# A nanobody against small archaeal modifier protein 1

Our target is small archaeal modifier protein 1: MNWKLFADLAELAGDKHVSVDVEDGATVEDALEALLADRPALEDRVLEDGELRSQINILRNGTNVLTQEEGLETDLEAGDELALFPPVSGG

Our starting nanobody, numbered sequentially along its chain: QWQLVESGGGLVQAGGSLRLSCTASGFLVSEIDMGWYRQTAGNEREWVAFILSEGLPLYADSVKGRFTISRDNAKNTVYLQMNSLKPEDTAVYYCAAEDDGKIEPSWGQGTPVTVSS

Folding the sequences together gives this model.
Amino acid sequence: MNWKLFADLAELAGDKHVSVDVEDGATVEDALEALLADRPALEDRVLEDGELRSQINILRNGTNVLTQEEGLETDLEAGDELALFPPVSGG
Amino acid sequence: QWQLVESGGGLVQAGGSLRLSCTASGFLVSEIDMGWYRQTAGNEREWVAFILSEGLPLYADSVKGRFTISRDNAKNTVYLQMNSLKPEDTAVYYCAAEDDGKIEPSWGQGTPVTVSS
């Protein structure tokens, strides 16, 4: 499963692209957990008190999973592309 | 040296349309994820739309269905067609280029858009 990280997330992770391994039947939440385990510097920017910050956008193949699919429980399929957009703090 | 030059901003009535342009130099728009952010005074820049290097357009929920991002590789330019504009779309719009080889975005200088009610 491939994450593409936008704005300051790529800087925090040290890479714009992060590949994570997930099992068959994994959800977006599973892929997010694997991402944060691989790149712990992202956690505070993405989560607050263990929950996804409200201004974070997660897209699966261009579709916002939080507003147009099943949120973090959205099922993943082989070949899916995930994108993570944060709010951008003023300079 | 990478440069991004925005144009097409201005004053428009609610319900109106504008098309923003971002012309790049120093790189090819077909090879870079490019898009738009916007910022109001005292707030963070928020993501609006991106077109990925492979051609996939991505939109923030607040603009999906109203805005269309596209590119013209021959002119090395990315466009944001903004329809059904609302006063809350008032902001300075910044073109951004996000390359795999650069950790930070390259930014244009911004083009102001004002939507009056």
């Amino acid at each position: 499963m491939n994450w593409k990280l936008f704005a300051d997330l790529a800087e925090l992770a040290g890479d714009k692209h992060v590949s994570v391994d997930v099992e068959d039947g994994a959800t977006v939440e599973d892929a997010l957990e694997a991402l944060l385990a691989d790149r712990p510097a992202l956690e505070d920017r993405v989560l607050e008190d263990g929950e996804l910050r409200s201004q974070i956008n997660i897209l699966r193949n261009g579709t916002n999973v939080l507003t147009q699919e099943e949120g973090l429980e959205t099922d993943l399929e082989a070949g899916d592309e995930l994108a993570l957009f944060p709010p951008v703090s003023g300079g | 040296q990478w440069q991004l030059v925005e144009s097409g901003g201005g004053l428009v009535q609610a319900g109106g349309s504008l098309r923003l342009s971002c012309t790049a130099s120093g790189f090819l728009v077909s090879e870079i994820d490019m898009g738009w952010y916007r910022q109001t005074a005292g707030n963070e820049r928020e993501w609006v739309a991106f077109i990925l290097s492979e051609g996939l357009p991505l939109y923030a929920d607040s603009v999906k269905g109203r805005f269309t991002i596209s590119r013209d590789n021959a002119k090395n330019t990315v466009y944001l067609q903004m329809n059904s504009l609302k006063p809350e779309d008032t902001a300075v719009y910044y073109c951004a280029a996000e390359d795999d080889g650069k950790i930070e975005p390259s930014w244009g200088q911004g083009t102001p858009v004002t939507v009056s009610s």

All the structures and binding effects here are model predictions, not experimental measurements.

## The CDR2 and CDR3 contacts

We begin with Leu58→Val in the binder's CDR2. The leucine rests against Leu59 and Phe85 on the target's strands and reaches its loop residue Gly62. We try valine, and binding rises, per the model.

Val58 keeps both hydrophobic partners and lets go of Gly62. The binder shifts, and its Trp47 gains a hydrogen bond to the backbone of target Pro86. A shorter side chain probably lets the surfaces settle together better. This design becomes the parent, the one we build on.

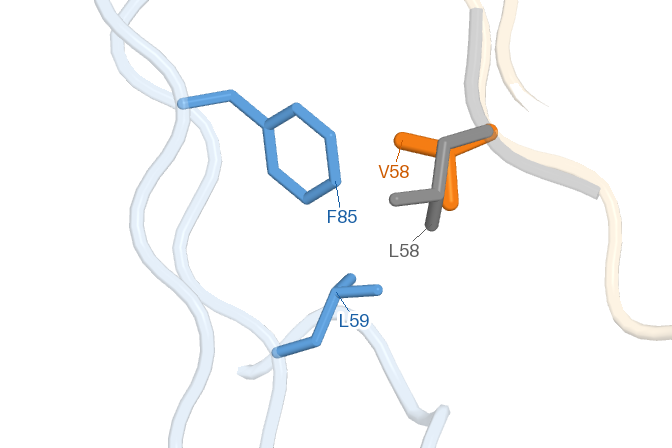
Leu58→Val by target Leu59 and Phe85, with the old binder laid onto the new pose, the old side chain gray, the new one orange and target residues blue. Throughout, dashed lines are the polar contacts of just the one model drawn; only those that persist from model to model count as bonds in the text.

Over in CDR3, take Asp100→Phe. The aspartate forms a salt bridge with target Lys4 and a hydrogen bond with His17. Assuming the binder acquires this substitution, we expect a less stable complex.

The ring only grazes His17, the pose moves, and binder Trp47 loses its hold on target Pro86. Lost polar contacts or added bulk could be responsible, and this design alone cannot separate them.

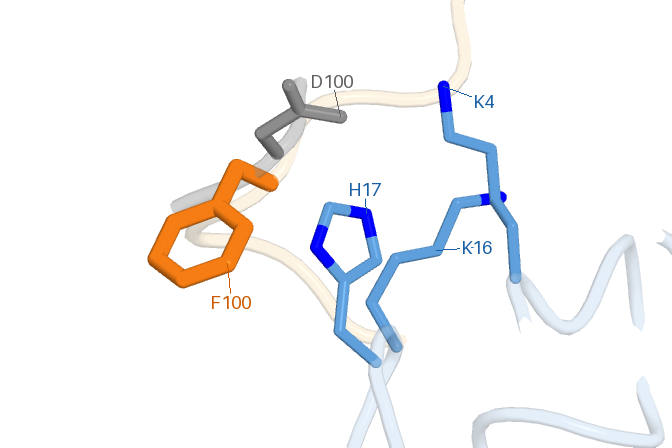
Asp100→Phe beside target Lys4, Lys16 and His17.

Next is Glu54→Asn, at a CDR2 position with no steady target contact. Predicted affinity after this substitution is about unchanged. The asparagine brushes target Gly62, and binder Glu98 picks up contact with target Phe6, but apparently neither adds much. We keep the parent.

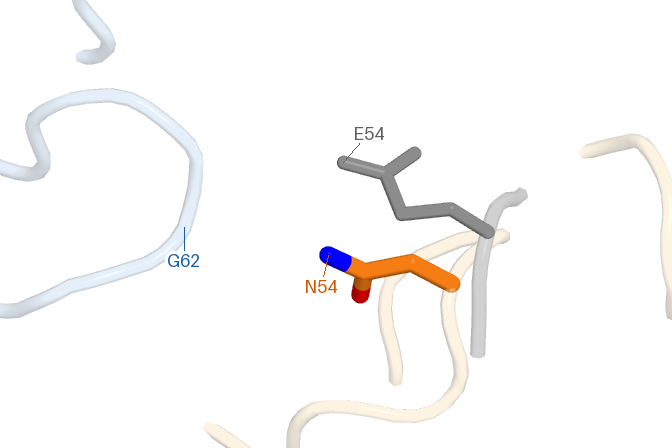
Glu54→Asn near target Gly62.

## Around the target's Lys4, Phe6 and Lys16

Now consider Leu52→Asn. This CDR2 leucine lies against Phe6, on a target strand. We try the substitution, and modelled binding drops sharply.

No reliable pose emerges, so we cannot describe new contacts. The two side chains are similar in size, which suggests that the trouble is polarity: an amide is a poor replacement for hydrocarbon against an aromatic ring.

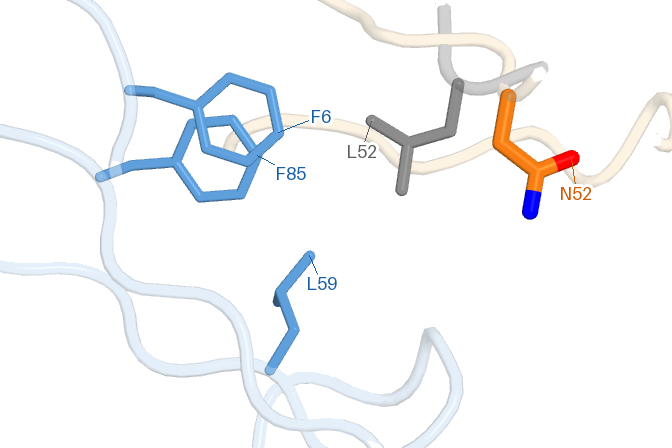
Leu52→Asn with target Phe6, Leu59 and Phe85.

In CDR1 we have Asp33→Ser. The aspartate makes a salt bridge to target Lys4 and also touches Phe6. With serine there, the complex is predicted to be far less stable.

The model cannot place this binder with confidence. Serine can still make hydrogen bonds, but it is shorter and uncharged, so it probably cannot replace a carboxylate as the lysine's partner.

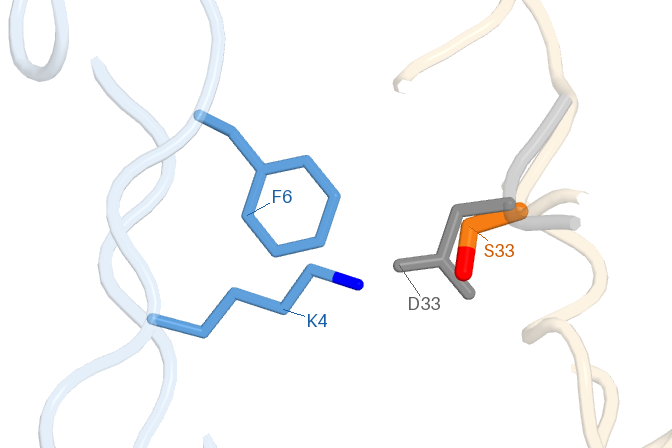
Asp33→Ser beside target Lys4 and Phe6.

What about Lys102→Thr? This CDR3 lysine only skims target Lys16. Computed affinity after the substitution is essentially unchanged. Threonine makes the same glancing contact, so the side chain here seems to matter little. The parent keeps its lysine.

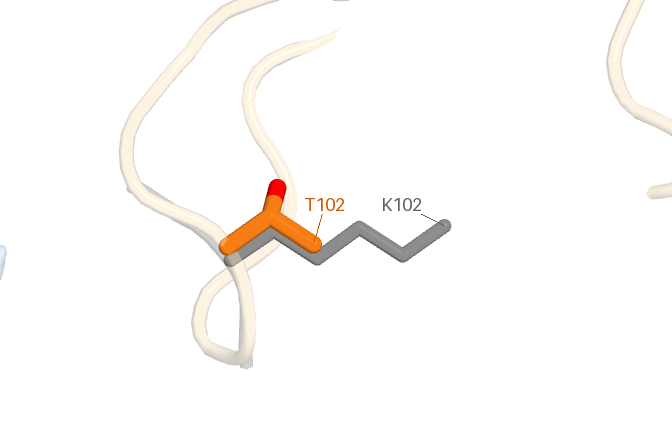
Lys102→Thr, with no target residue close enough to be drawn.

Back in CDR1, Asp33→Trp puts a large aromatic group in place of the acid that meets target Lys4 and Phe6. We try it, and binding falls steeply, according to the model.

There is no dependable pose. You might picture tryptophan stacking on Phe6, but it gives up the negative charge just as serine does, and its bulk may add crowding.

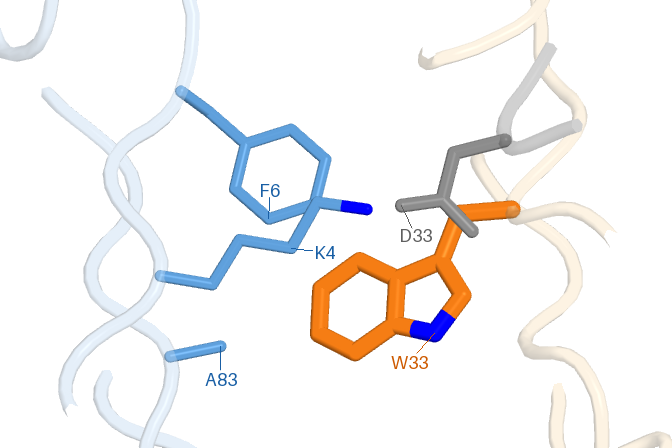
Asp33→Trp with target Lys4, Phe6 and Ala83.

## The Phe85 patch and the helix edge

Our next design carries Val58→Met. The parent's valine sits on target Leu59 and Phe85. If the binder takes on methionine, the modelled complex is less stable.

Its placement is too uncertain for us to read contacts. Methionine is hydrophobic too, but long and flexible. Together with the leucine comparison, that suggests this patch prefers a compact side chain.

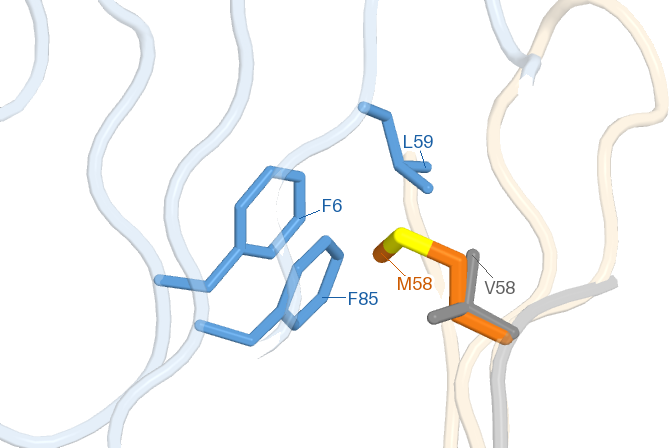
Val58→Met laid onto the parent's pose, with target Phe6, Leu59 and Phe85.

Also in CDR2, take Phe50→Asp. The binder's ring lies against two target rings, Phe6 and Phe85. Predicted affinity after this substitution is reduced.

Asp50 still touches Phe85 but loses Phe6. As the pose shifts, binder Val58 leaves target Phe85 and binder Trp47 leaves target Pro86. A small charged group is probably costly to bury here and covers too little of the aromatic surface.

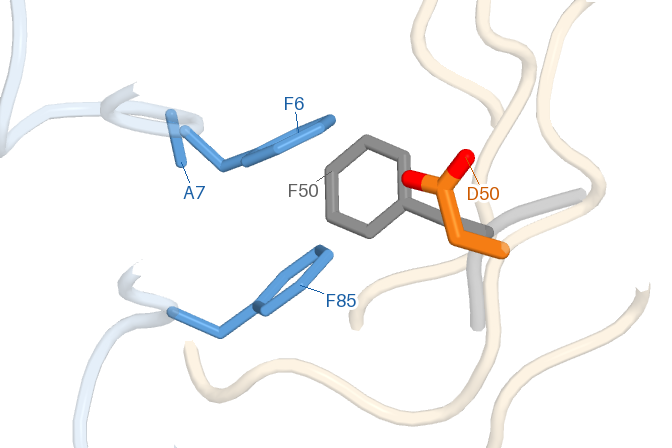
Phe50→Asp with target Phe6, Ala7 and Phe85.

Now to Ile103→Gln in CDR3. The isoleucine spans Ala10 and Glu11 on a target helix, and Gly14 and Asp15 in the following loop. We try glutamine, and predicted binding drops.

Gln103 finds no steady partner. The binder moves, gaining framework contacts with target Val88 and Ser89 while losing those with Pro86. Although this edge carries acidic residues, it seems to reward close nonpolar packing.

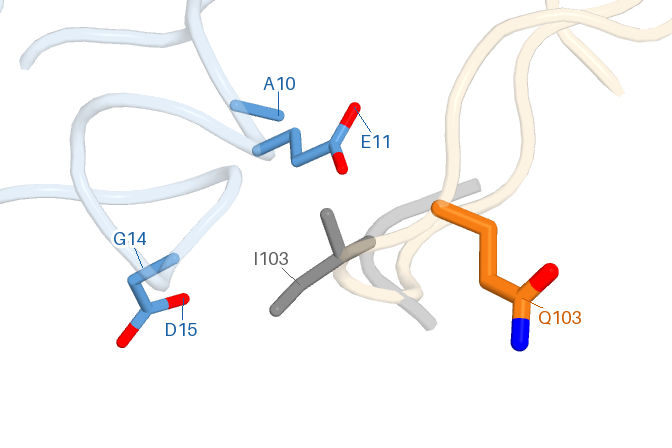
Ile103→Gln with target Ala10, Glu11, Gly14 and Asp15.

## CDR2 and the target's Gly62 loop

Here we have Leu56→Ala, where the binder's leucine leans on target Gly62. Assuming the binder acquires alanine, the complex is predicted to be more stable.

Ala56 makes a backbone-to-backbone hydrogen bond with Gly62. Binder Leu52 now reaches target Leu59 and Phe85, and binder Val58 reaches target Asn57, although binder Tyr37 loses target Ala7. Trimming the side chain plausibly lets CDR2 come closer. This design, with Leu56→Ala + Leu58→Val, is the new parent.

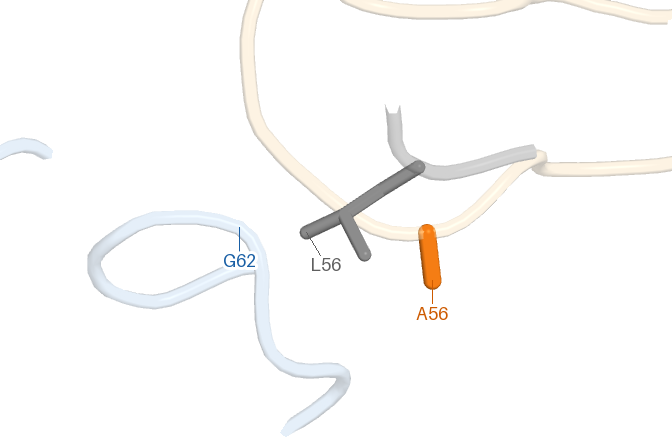
Leu56→Ala by target Gly62, with the old binder laid onto the new pose.

Next door is Gly55→Tyr. The glycine has only a faint contact with target Gly62. Modelled affinity after this substitution is reduced.

Tyrosine settles against target Asn61 and Gly62, but binder Ala56 loses its hydrogen bond and binder Leu52 parts from target Leu59. Glycine allows backbone shapes that other residues find difficult, so a bulky replacement may strain the loop even while adding contact.

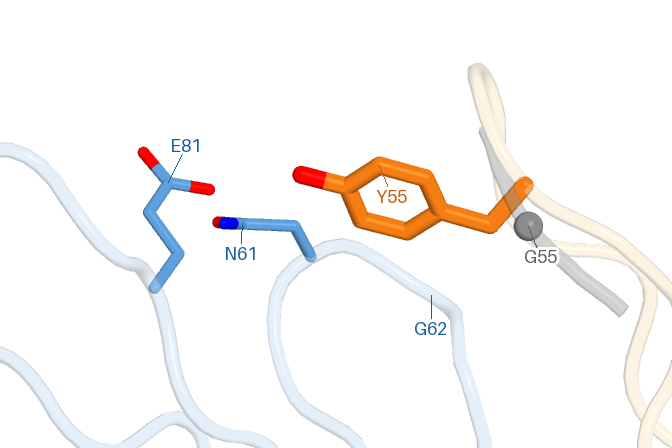
Gly55→Tyr with target Asn61, Gly62 and Glu81.

We return to Glu54→Asn, now in a parent where the glutamate just brushes target Gly62. We try it again, and binding rises, per the model.

Asn54 lightly touches target Asn61 and Gly62. Binder Ala56 trades its hydrogen bond for packing against Gly62, and binder Leu52 loses target Leu59. These contacts do not explain the gain. The same substitution is neutral alongside Leu56, so its value may depend on having Ala56. We carry Asn54 forward in the parent.

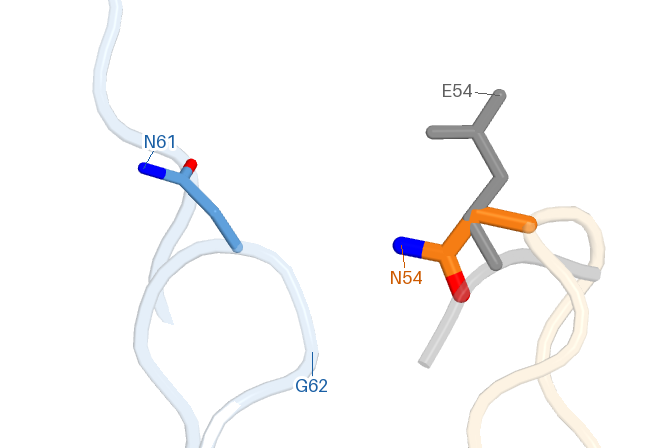
Glu54→Asn near target Asn61 and Gly62.

## Across the strands and the helix

Consider Val58→Pro. The valine now contacts target Asn57, Leu59 and Phe85. With proline in its place, we expect a far less stable complex.

Pro58 holds only Phe85, although binder Ala56 regains its backbone bond to target Gly62. Proline is compact, but its ring constrains the backbone and removes an amide hydrogen. Small size apparently helps only when the shape also fits.

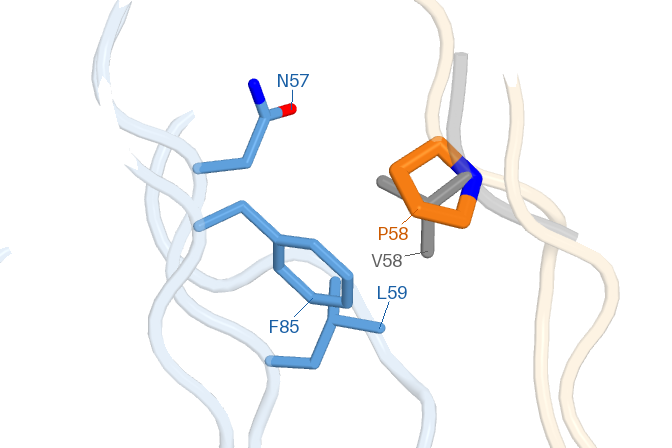
Val58→Pro with target Asn57, Leu59 and Phe85.

At the helix edge, Ile103→Glu replaces the side chain covering target Ala10, Glu11, Gly14 and Asp15. Predicted affinity after this substitution is greatly reduced.

Glu103 keeps only Gly14. Like glutamine, it gives up nonpolar packing, and it also brings a negative charge near target Glu11 and Asp15. Repulsion is a likely extra cost.

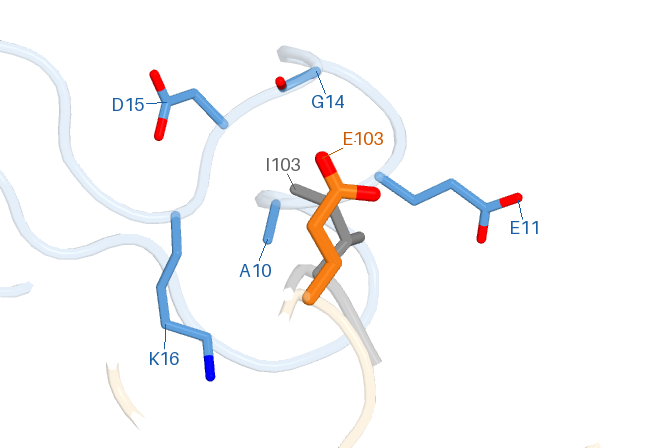
Ile103→Glu with target Ala10, Glu11, Gly14, Asp15 and Lys16.

Now take Asp100→Ser. The aspartate still pairs with target Lys4 and hydrogen-bonds to His17. We try serine, and modelled binding holds roughly steady.

Ser100 simply rests against His17, with neither polar interaction. So this salt bridge looks dispensable, perhaps because binder Asp33 also serves target Lys4, and phenylalanine's penalty here more likely comes from bulk. The parent stays as it is.

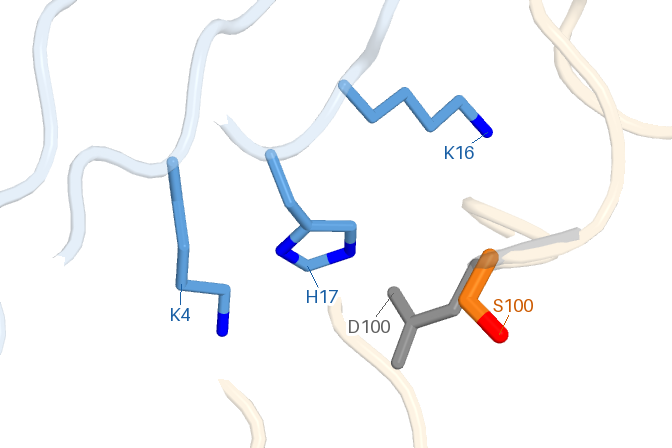
Asp100→Ser beside target Lys4, Lys16 and His17.

With Asp33→Gly, the CDR1 side chain that meets target Lys4 and Phe6 is removed. Assuming the binder takes this substitution, the computed complex is far less stable.

No trustworthy pose appears. Serine, tryptophan and glycine differ widely in size yet fare alike, which points to the missing carboxylate as their shared problem.

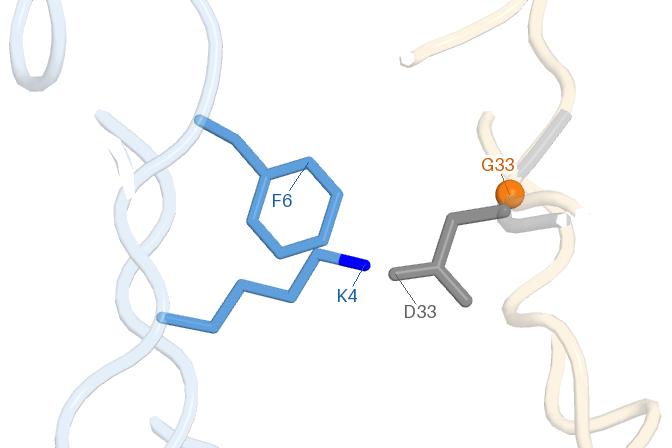
Asp33→Gly beside target Lys4 and Phe6.

Then there is Val58→Trp, at the position touching target Asn57, Leu59 and Phe85. Expected affinity after this substitution is much reduced.

The model finds no convincing arrangement for the pair. The indole is probably too large for a space where valine does better than leucine or methionine.

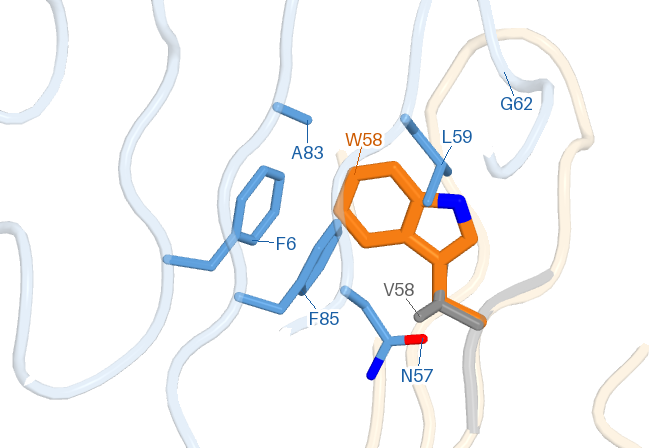
Val58→Trp laid onto the parent's pose, with target residues including Asn57, Leu59 and Phe85.

## The interface as a whole

The best design carries Glu54→Asn + Leu56→Ala + Leu58→Val, all in CDR2. It is predicted to bind far better than the start, and its interface is modelled with confidence.

Here is its sequence: QWQLVESGGGLVQAGGSLRLSCTASGFLVSEIDMGWYRQTAGNEREWVAFILSNGAPVYADSVKGRFTISRDNAKNTVYLQMNSLKPEDTAVYYCAAEDDGKIEPSWGQGTPVTVSS

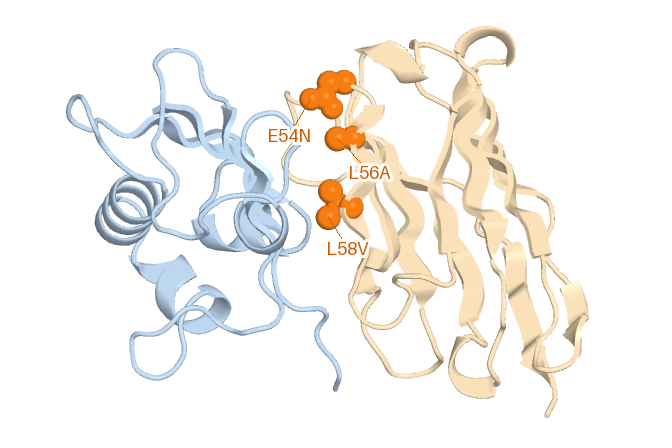
The whole complex, with the target pale blue, the binder pale orange and the side chains that differ from the start as orange spheres.

So what does this target want? The predictions favor a hydrophobic cover over its Phe6, Leu59 and Phe85, supplied by the binder's aromatic Phe50, aliphatic Leu52 and compact, branched Val58. Binder Trp47 extends that cover toward target Pro86 and Val88, though no substitution tests it.

Around that patch, they favor an acid at binder position 33 facing target Lys4, and a nonpolar side chain like isoleucine at 103 against the helix edge. Beside the target's Gly62 loop they favor small binder residues, Gly55 and Ala56, with Asn54 helping in that setting. Binder position 100 tolerates serine, and 102 tolerates threonine.

On the binder, the predictions warn against losing the charge at 33, putting polar or charged groups at 50, 52 or 103, placing proline at 58, and adding bulk at 55, 56, 58 or 100.